An antibody against this site on the C-type lysozyme inhibitor domain-containing protein from Dyadobacter faced a mixed chemical problem. Aromatic and aliphatic side chains lay among acidic and basic ones, many of them on loops, so a binder had to cover greasy surface without stranding charges away from water. All structures and binding outcomes described here were computed, and none was measured in an assay.

Target sequence: MTARLLAFELTFCIAASLHGCSKNEPAVMCTEEFRSVTLLVPGDSLTTAYTVRLSNSDTIRYSQRWGLGGNHYIVLDDSYQPKLSGGVDNFRFIGTRAGQVVVSEDYVIKADQCHIEKISGKTEL

Starting antibody Fv: VH: QITLKESGPTLVKPTQTLTLTCTFSGFSFSSLVAGVSWIRQPPGKALEWLASIYRNDYKNYNPSLKSRLTVTKDTSKNQVVLTMTNMDPVDTATYYCARAYRNYFDYWGQGTLVTVSS VL: DIQMTQSPSSLSTSVGDRVTITCRASQDDDITVAWYQQKPGKAPKLLIYDADDLQSGVASRFSGSGSGTDFTFTISSLQPEDVATYFCQQTDEYPLTFGQGTKLEIK

Structure prediction before any mutation:
């Protein structure tokens, strides 16, 4: 709604001419939930884990000690929403055990003005 | 609107067990990375993390206090309960519950002062 | 356990000044930090997470930086409402631990 909201406001203001446009369009209200995309990887804990944004090689790391429990890993969460806002991209989760890549999983993730959303990709292996 | 509120006794005698309830709204245990934590602060002193509880009953306790602490949740009531045994005057503090995300605390209750004295 | 040591313990300065508070971890275990503001009689408020990410709804004059064992919190231009105690917290090693706090006052 961001670009459409702004364009709508500008179009409305131009149509209203020189008399001071009304800008009564509602602001987007975000929930205060903090959303995440996660992956369950059975077996021994991964020794490293990270996510790569494939379009620009941006690398995102999370710690499993952040309270996930079991063998669940964060692929991406709402801390990334500002860098993806209004867009969609391809991400790859990479996990290693003892220096060997044992997990390579692809995700399509979009963000609206408020949150990320997984379009495709596994929740568990 | 995420809110949390602590409830329970404000005065406890030494050796008694403290039970505090955190009632929250505006979120649930829908994310594996989000949970509820208990943190206390003695008057004029640093914050001390006590315990965290997450979805699937994953729990962590401060090891220095682990033998005295129990944390549980009731997801149908949006409640988390802390129990702390064998209270002592050094346990006098403001007790907070907070939403935990990736082990930092983005929303806090107002806190409840618990005084431990004879 | 990772101890977080803040410096300075207190600071008195003027409206409009740049404020810098540091936090040092006792071990370099690939930690990151959060920064909190606490006003008297109130609960802490999260300002910064992941060392340098601004929490939603927090003024842009607040910032954080650092890695390894050394982390810095900055207020670019002190405002009257910023009078508070500020804490760092490491998020990666149990038990989770907080710095002792920095009390910020206006001259």
């Amino acid at each position: 709604m961001t670009a459409r909201l702004l364009a709508f406001e500008l179009t409305f203001c131009i149509a209203a001419s020189l008399h001071g446009c009304s800008k009564n369009e509602p602001a987007v209200m975000c929930t205060e939930e903090f959303r995440s995309v996660t992956l369950l990887v059975p077996g021994d804990s991964l020794t490293t884990a990270y996510t790569v944004r494939l379009s620009n090689s941006d690398t995102i790391r999370y710690s499993q000690r952040w309270g996930l429990g079991g063998n669940h890993y964060i692929v991406l969460d709402d801390s990334y929403q500002p860098k993806l806002s209004g867009g969609v991209d391809n991400f790859r989760f990479i996990g290693t055990r003892a220096g060997q890549v044992v997990v390579s999983e692809d995700y399509v993730i979009k963000a609206d003005q408020c949150h990320i959303e997984k379009i495709s990709g596994k929740t568990e292996l | 609107q995420i809110t949390l509120k602590e409830s329970g006794p404000t005065l406890v005698k030494p050796t008694q067990t403290l039970t505090l309830t955190c009632t929250f709204s505006g979120f649930s245990f829908s994310s594996l990375v989000a949970g509820v934590s208990w943190i206390r602060q003695p008057p004029g002193k640093a914050l001390e993390w006590l315990a965290s509880i997450y979805r699937n009953d994953y729990k962590n306790y401060n090891p220095s206090l682990k033998s005295r602490l129990t944390v549980t949740k009731d997801t149908s009531k949006n409640q988390v309960v802390l129990t702390m045994t064998n209270m002592d005057p050094v346990d006098t503090a403001t007790y907070y519950c907070a939403r935990a995300y990736r082990n930092y605390f983005d929303y806090w209750g107002q806190g409840t002062l618990v005084t431990v004295s004879s | 356990d990772i101890q977080m040591t803040q410096s300075p313990s207190s600071l008195s300065t003027s409206v409009g000044d740049r404020v810098t508070i540091t936090c040092r971890a006792s071990q370099d275990d690939d930690i990151t930090v959060a920064w909190y503001q606490q006003k008297p009689g109130k609960a802490p408020k999260l300002l910064i997470y992941d060392a340098d990410d601004l929490q939603s709804g927090v003024a842009s004059r607040f910032s954080g930086s650092g890695s390894g064992t050394d982390f810095t919190f900055t207020i670019s231009s002190l405002q009257p409402e910023d009078v508070a105690t500020y804490f760092c917290q490491q998020t990666d090693e149990y038990p989770l631990t907080f710095g002792q706090g920095t009390k910020l006052e206006i001259k």

Antibody residues are marked HC (heavy chain) or LC (light chain), and unmarked residues belong to the target. Numbering is sequential along each chain. Each candidate was built on, and compared with, the current lead, initially the starting Fv.

The first candidate carried LC T32F, replacing a CDR-L1 threonine that had no steady contact with the target. Predicted affinity increased, and this became the current lead. The pose shifted, the new ring lay against Arg61, Tyr62 and Ser63, and LC Asp30 gained a salt bridge to Arg61. Phenylalanine probably covered surface that threonine was too short to reach.

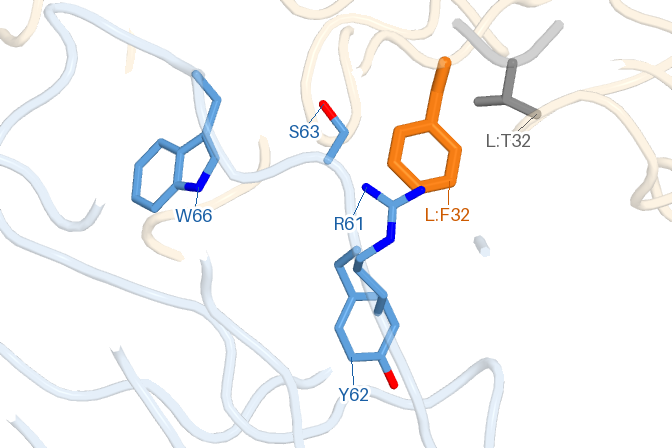
LC T32F is shown beside Arg61, Tyr62, Ser63 and Trp66, with the old side chain gray, the new one orange and target residues blue. The close-ups each come from a single predicted structure, whose polar contacts are dashed; a bond that most other predictions lack is treated as absent in the text.

HC Y54W enlarged a CDR-H2 tyrosine that rested on Gly67. Predicted affinity was essentially unchanged, and tyrosine stayed. Tryptophan rested on the same glycine, apparently finding little use for its extra ring.

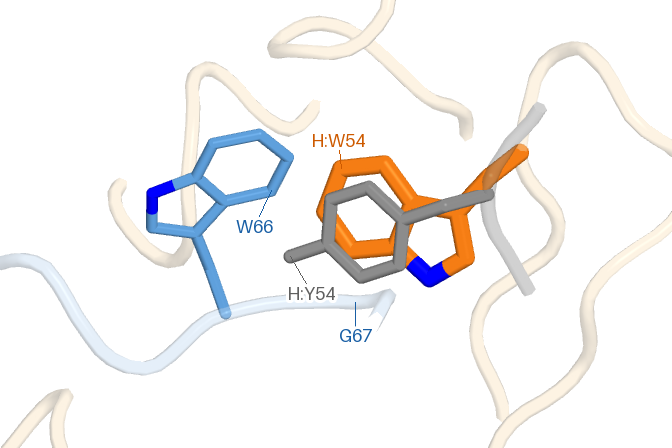
HC Y54W is shown with Trp66 and Gly67.

In CDR-H3, HC Y101I replaced a tyrosine that lay against Phe34 and hydrogen-bonded to Asp77. Predicted affinity increased greatly, and the replacement was kept. Isoleucine held the Phe34 contact without the hydrogen bond, while HC Ser28 gained hydrogen bonds to Glu33 and HC Ser31 gained one to the Phe34 backbone. The more compact side chain may have let the neighboring CDR-H1 loop settle against the target.

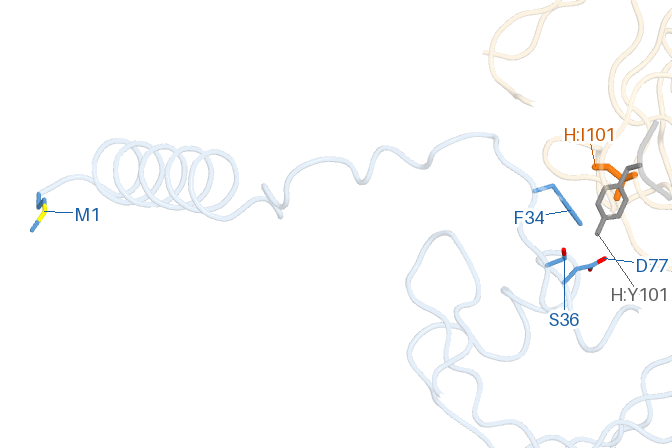
HC Y101I is shown with Phe34, Ser36 and Asp77.

LC Y94P put proline in place of a CDR-L3 tyrosine that touched Trp66. With predicted affinity about level, the current lead stood. Proline leaned on Arg65 instead, perhaps trading one modest contact for another.

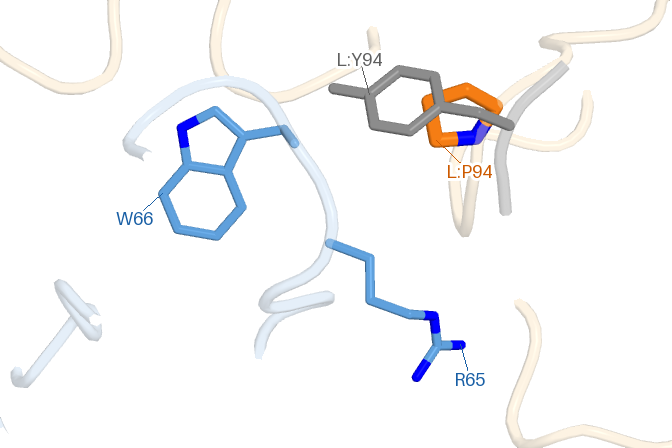
LC Y94P is shown with Arg65 and Trp66.

Next door, LC E93D shortened a glutamate that formed a salt bridge with Arg65. Predicted affinity hardly moved, and glutamate was retained. Aspartate still touched Arg65 but lost the bridge, suggesting that this ion pair contributed little, as is common when water competes for both charges.

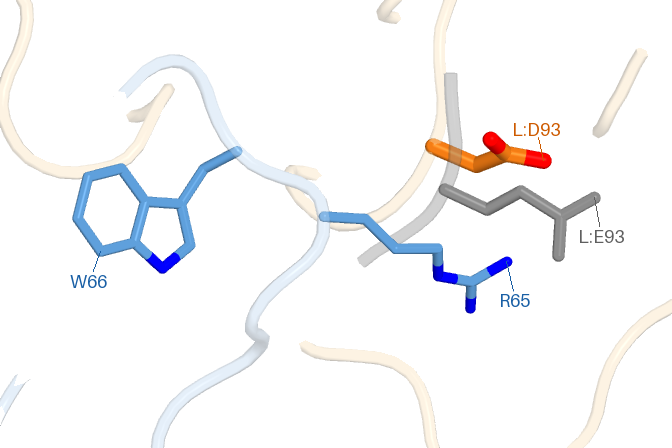
LC E93D is shown with Arg65 and Trp66.

HC I101F exchanged the isoleucine against Phe34 for an aromatic ring. A large decrease in predicted affinity followed, so isoleucine stayed. Phenylalanine still met Phe34, but a hydrogen bond from HC Ser28 to Glu33 disappeared. Since both tyrosine and phenylalanine fared far worse than isoleucine, the likely difficulty was the ring's size or shape rather than tyrosine's hydroxyl.

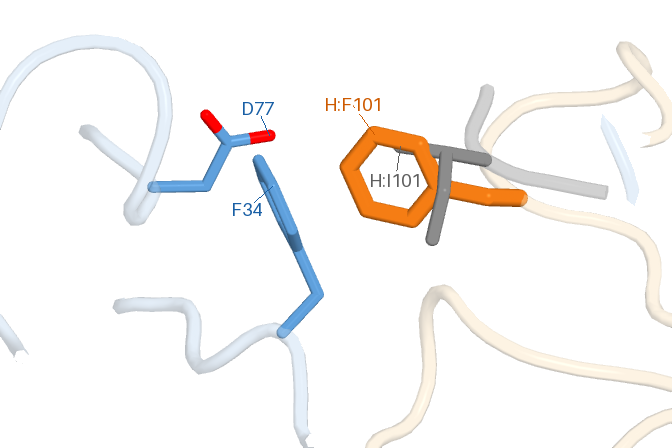
HC I101F is shown with Phe34 and Asp77.

LC D92E lengthened a CDR-L3 aspartate that touched and hydrogen-bonded to Ser63. Predicted affinity remained about the same, and the replacement was dropped. Glutamate kept hold of Ser63, added a backbone hydrogen bond to it and formed a salt bridge with Arg65. The cost of ordering a longer side chain may have offset these additions.

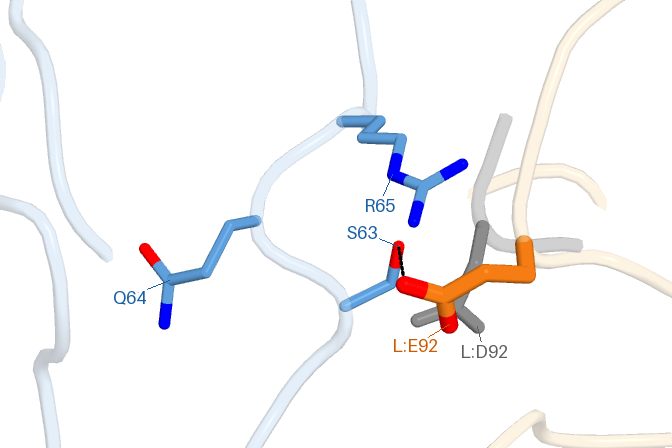
LC D92E is shown with Ser63, Gln64 and Arg65.

The next candidate combined HC R102T/LC D92N. The CDR-H3 arginine had lain against Tyr62 and Ile74, with a salt bridge to Asp77 and a hydrogen bond to Ser79, while the aspartate had engaged Ser63. Predicted affinity decreased, and neither replacement was kept. Threonine contacted only Trp66, and asparagine merely grazed Ser63 and Arg65. Losing the arginine's network was a plausible cause, although the two effects could not be separated.

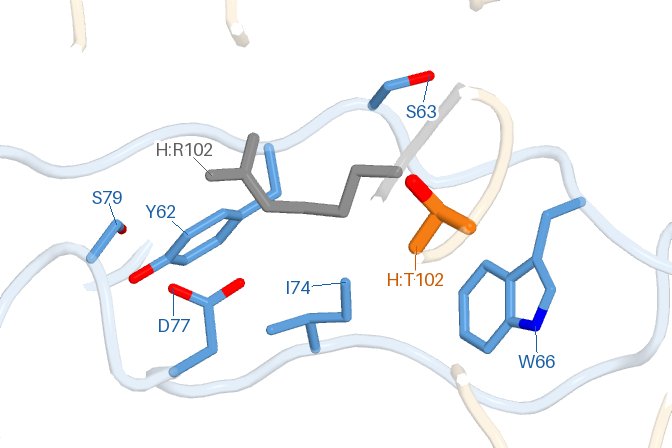
HC R102T is shown with Tyr62, Trp66, Ile74, Asp77 and Ser79.

LC D29I made a CDR-L1 position hydrophobic where aspartate had no stable target partner. Predicted affinity increased, making this the current lead. Isoleucine had no stable partner either, but elsewhere LC Asp53 gained a salt bridge to Lys83 and LC Asp92 a backbone hydrogen bond to Ser63. Direct contacts did not explain the gain, which may have come from a change in how the loop sat.

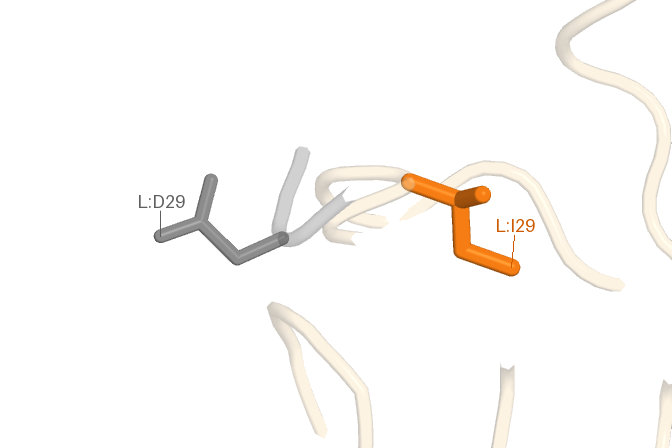
LC D29I is shown with the old binder laid onto the new pose and no target residue near enough to draw.

HC N60K introduced a positive charge at a CDR-H2 asparagine that lacked any lasting target contact. There was no appreciable change in predicted affinity, and the current lead remained. Lysine likewise found nothing to hold.

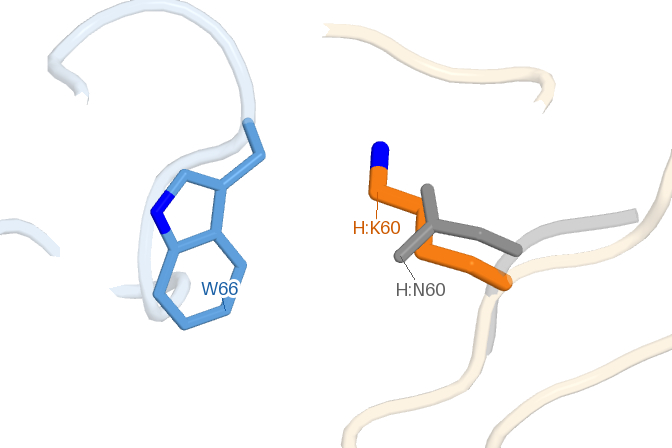
HC N60K is shown with Trp66.

HC N56P/R102W replaced a CDR-H2 asparagine that brushed His72, along with the arginine that paired with Asp77 and now touched Tyr62, Trp66 and Ile74. Predicted affinity decreased sharply, and the pair was discarded. Proline made no steady contact. Tryptophan kept the arginine's packing partners but offered Asp77 a hydrogen bond in place of the salt bridge. Both candidates lacking this arginine had fallen behind, hinting that its charge mattered, though proline could also have strained CDR-H2.

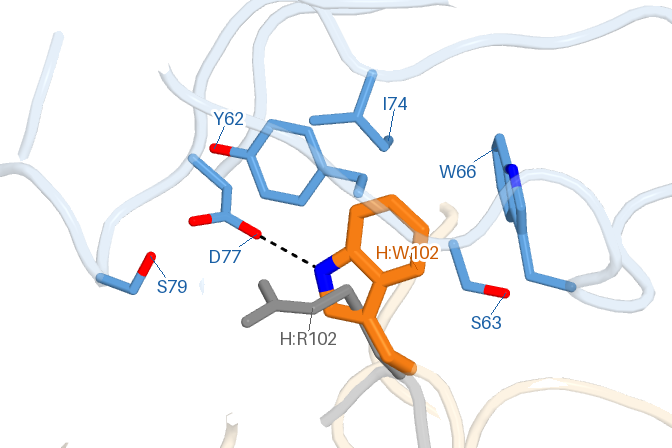
HC R102W is shown with Tyr62, Trp66, Ile74 and Asp77.

HC N60K/LC Y94P joined two replacements already tried singly. In the current lead, the asparagine had no steady contact and the tyrosine only skimmed Arg65, Trp66 and Gly67. Predicted affinity increased, and both were carried forward. Lysine and proline each pressed against Trp66, with lysine also hydrogen-bonding to its backbone. Trp66 gave up packing against HC Val33 and HC Arg102, met HC Trp49 and LC Leu96, and formed a backbone-to-backbone hydrogen bond with LC Asp92.

Neither replacement had helped alone, although proline had been tried on an earlier lead. The two probably cooperated, with proline making room for Trp66 between the chains and lysine securing it there.

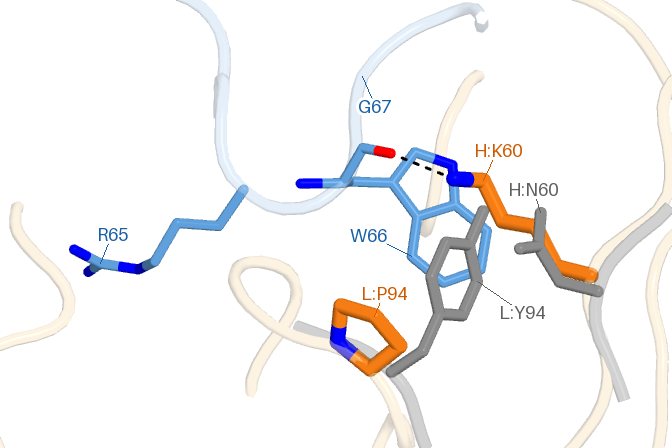
HC N60K/LC Y94P is shown with Arg65, Trp66 and Gly67.

HC Y54F removed the hydroxyl from a tyrosine that by now both touched and hydrogen-bonded to Trp66. Predicted affinity held steady, so tyrosine remained. Phenylalanine preserved the ring contact, and HC Lys60 gained a hydrogen bond to the Gly67 backbone. The hydroxyl seemed either dispensable or readily compensated.

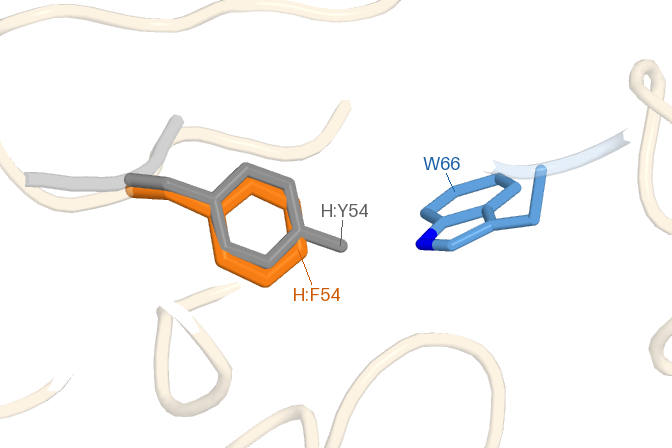
HC Y54F is shown with Trp66.

In CDR-H1, HC S28H replaced the serine that hydrogen-bonded to Glu33. The candidate roughly matched the current lead in predicted affinity and was set aside. Histidine made no lasting contact, and HC Ser31 lost its hydrogen bond to Ser36. The contacts did not explain why these losses were tolerated.

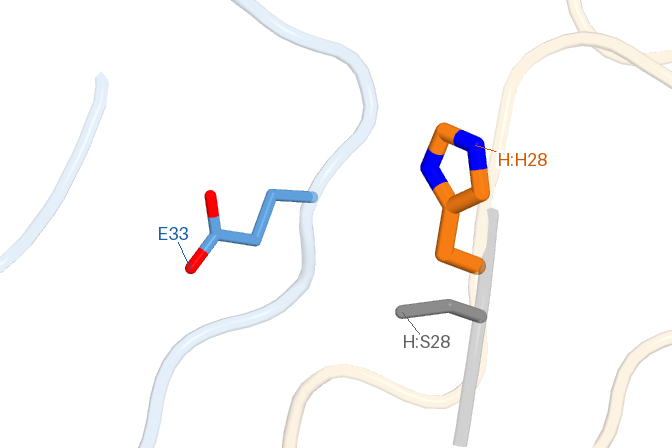
HC S28H is shown with Glu33.

LC D30E extended the CDR-L1 aspartate that formed a salt bridge with Arg61. Predicted affinity was little altered, and aspartate stayed. Glutamate only brushed Arg61, suggesting that this bridge also carried little weight.

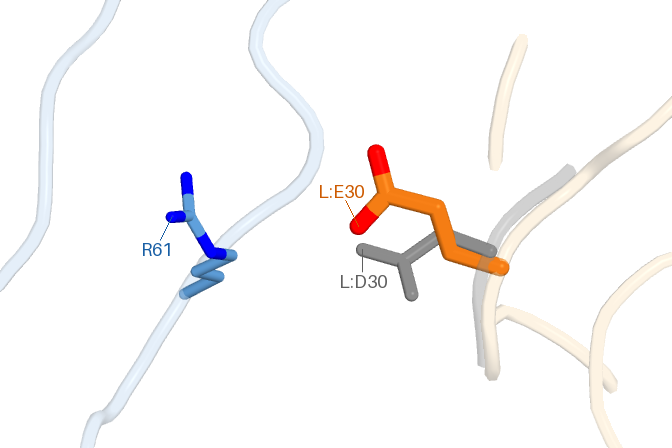
LC D30E is shown with Arg61.

The best design overall therefore carried HC N60K/Y101I and LC D29I/T32F/Y94P. Its predicted affinity was greatly increased over the start, and its interface was modelled with confidence.

Final sequence: VH: QITLKESGPTLVKPTQTLTLTCTFSGFSFSSLVAGVSWIRQPPGKALEWLASIYRNDYKKYNPSLKSRLTVTKDTSKNQVVLTMTNMDPVDTATYYCARAIRNYFDYWGQGTLVTVSS VL: DIQMTQSPSSLSTSVGDRVTITCRASQDIDIFVAWYQQKPGKAPKLLIYDADDLQSGVASRFSGSGSGTDFTFTISSLQPEDVATYFCQQTDEPPLTFGQGTKLEIK

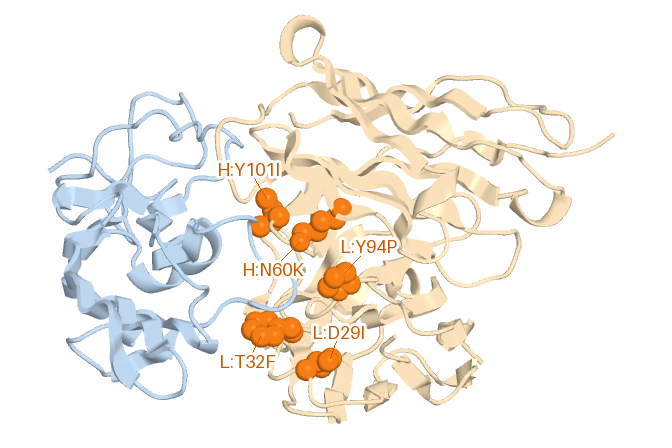
The final complex is shown with the target pale blue, the binder pale orange and side chains that differ from the start as orange spheres.

Against this target, the predictions favored well-fitted nonpolar side chains: a compact, branched isoleucine at HC 101 against Phe34, and an aromatic ring at LC 32 across Arg61, Tyr62 and Ser63. They favored lysine at HC 60 together with proline at LC 94 to enclose Trp66, and isoleucine over aspartate at LC 29, apparently for indirect reasons. Arginine at HC 102, paired with Asp77, appeared worth preserving, although it was never replaced alone.

The clearest thing to avoid was an aromatic ring at HC 101. Resizing the acidic side chains at LC 30, 92 and 93, or swapping aromatics at HC 54, brought no predicted benefit. Overall, the predictions favored a close fit around Phe34, Tyr62 and Trp66 over adjustments to the salt bridges with Arg61 and Arg65.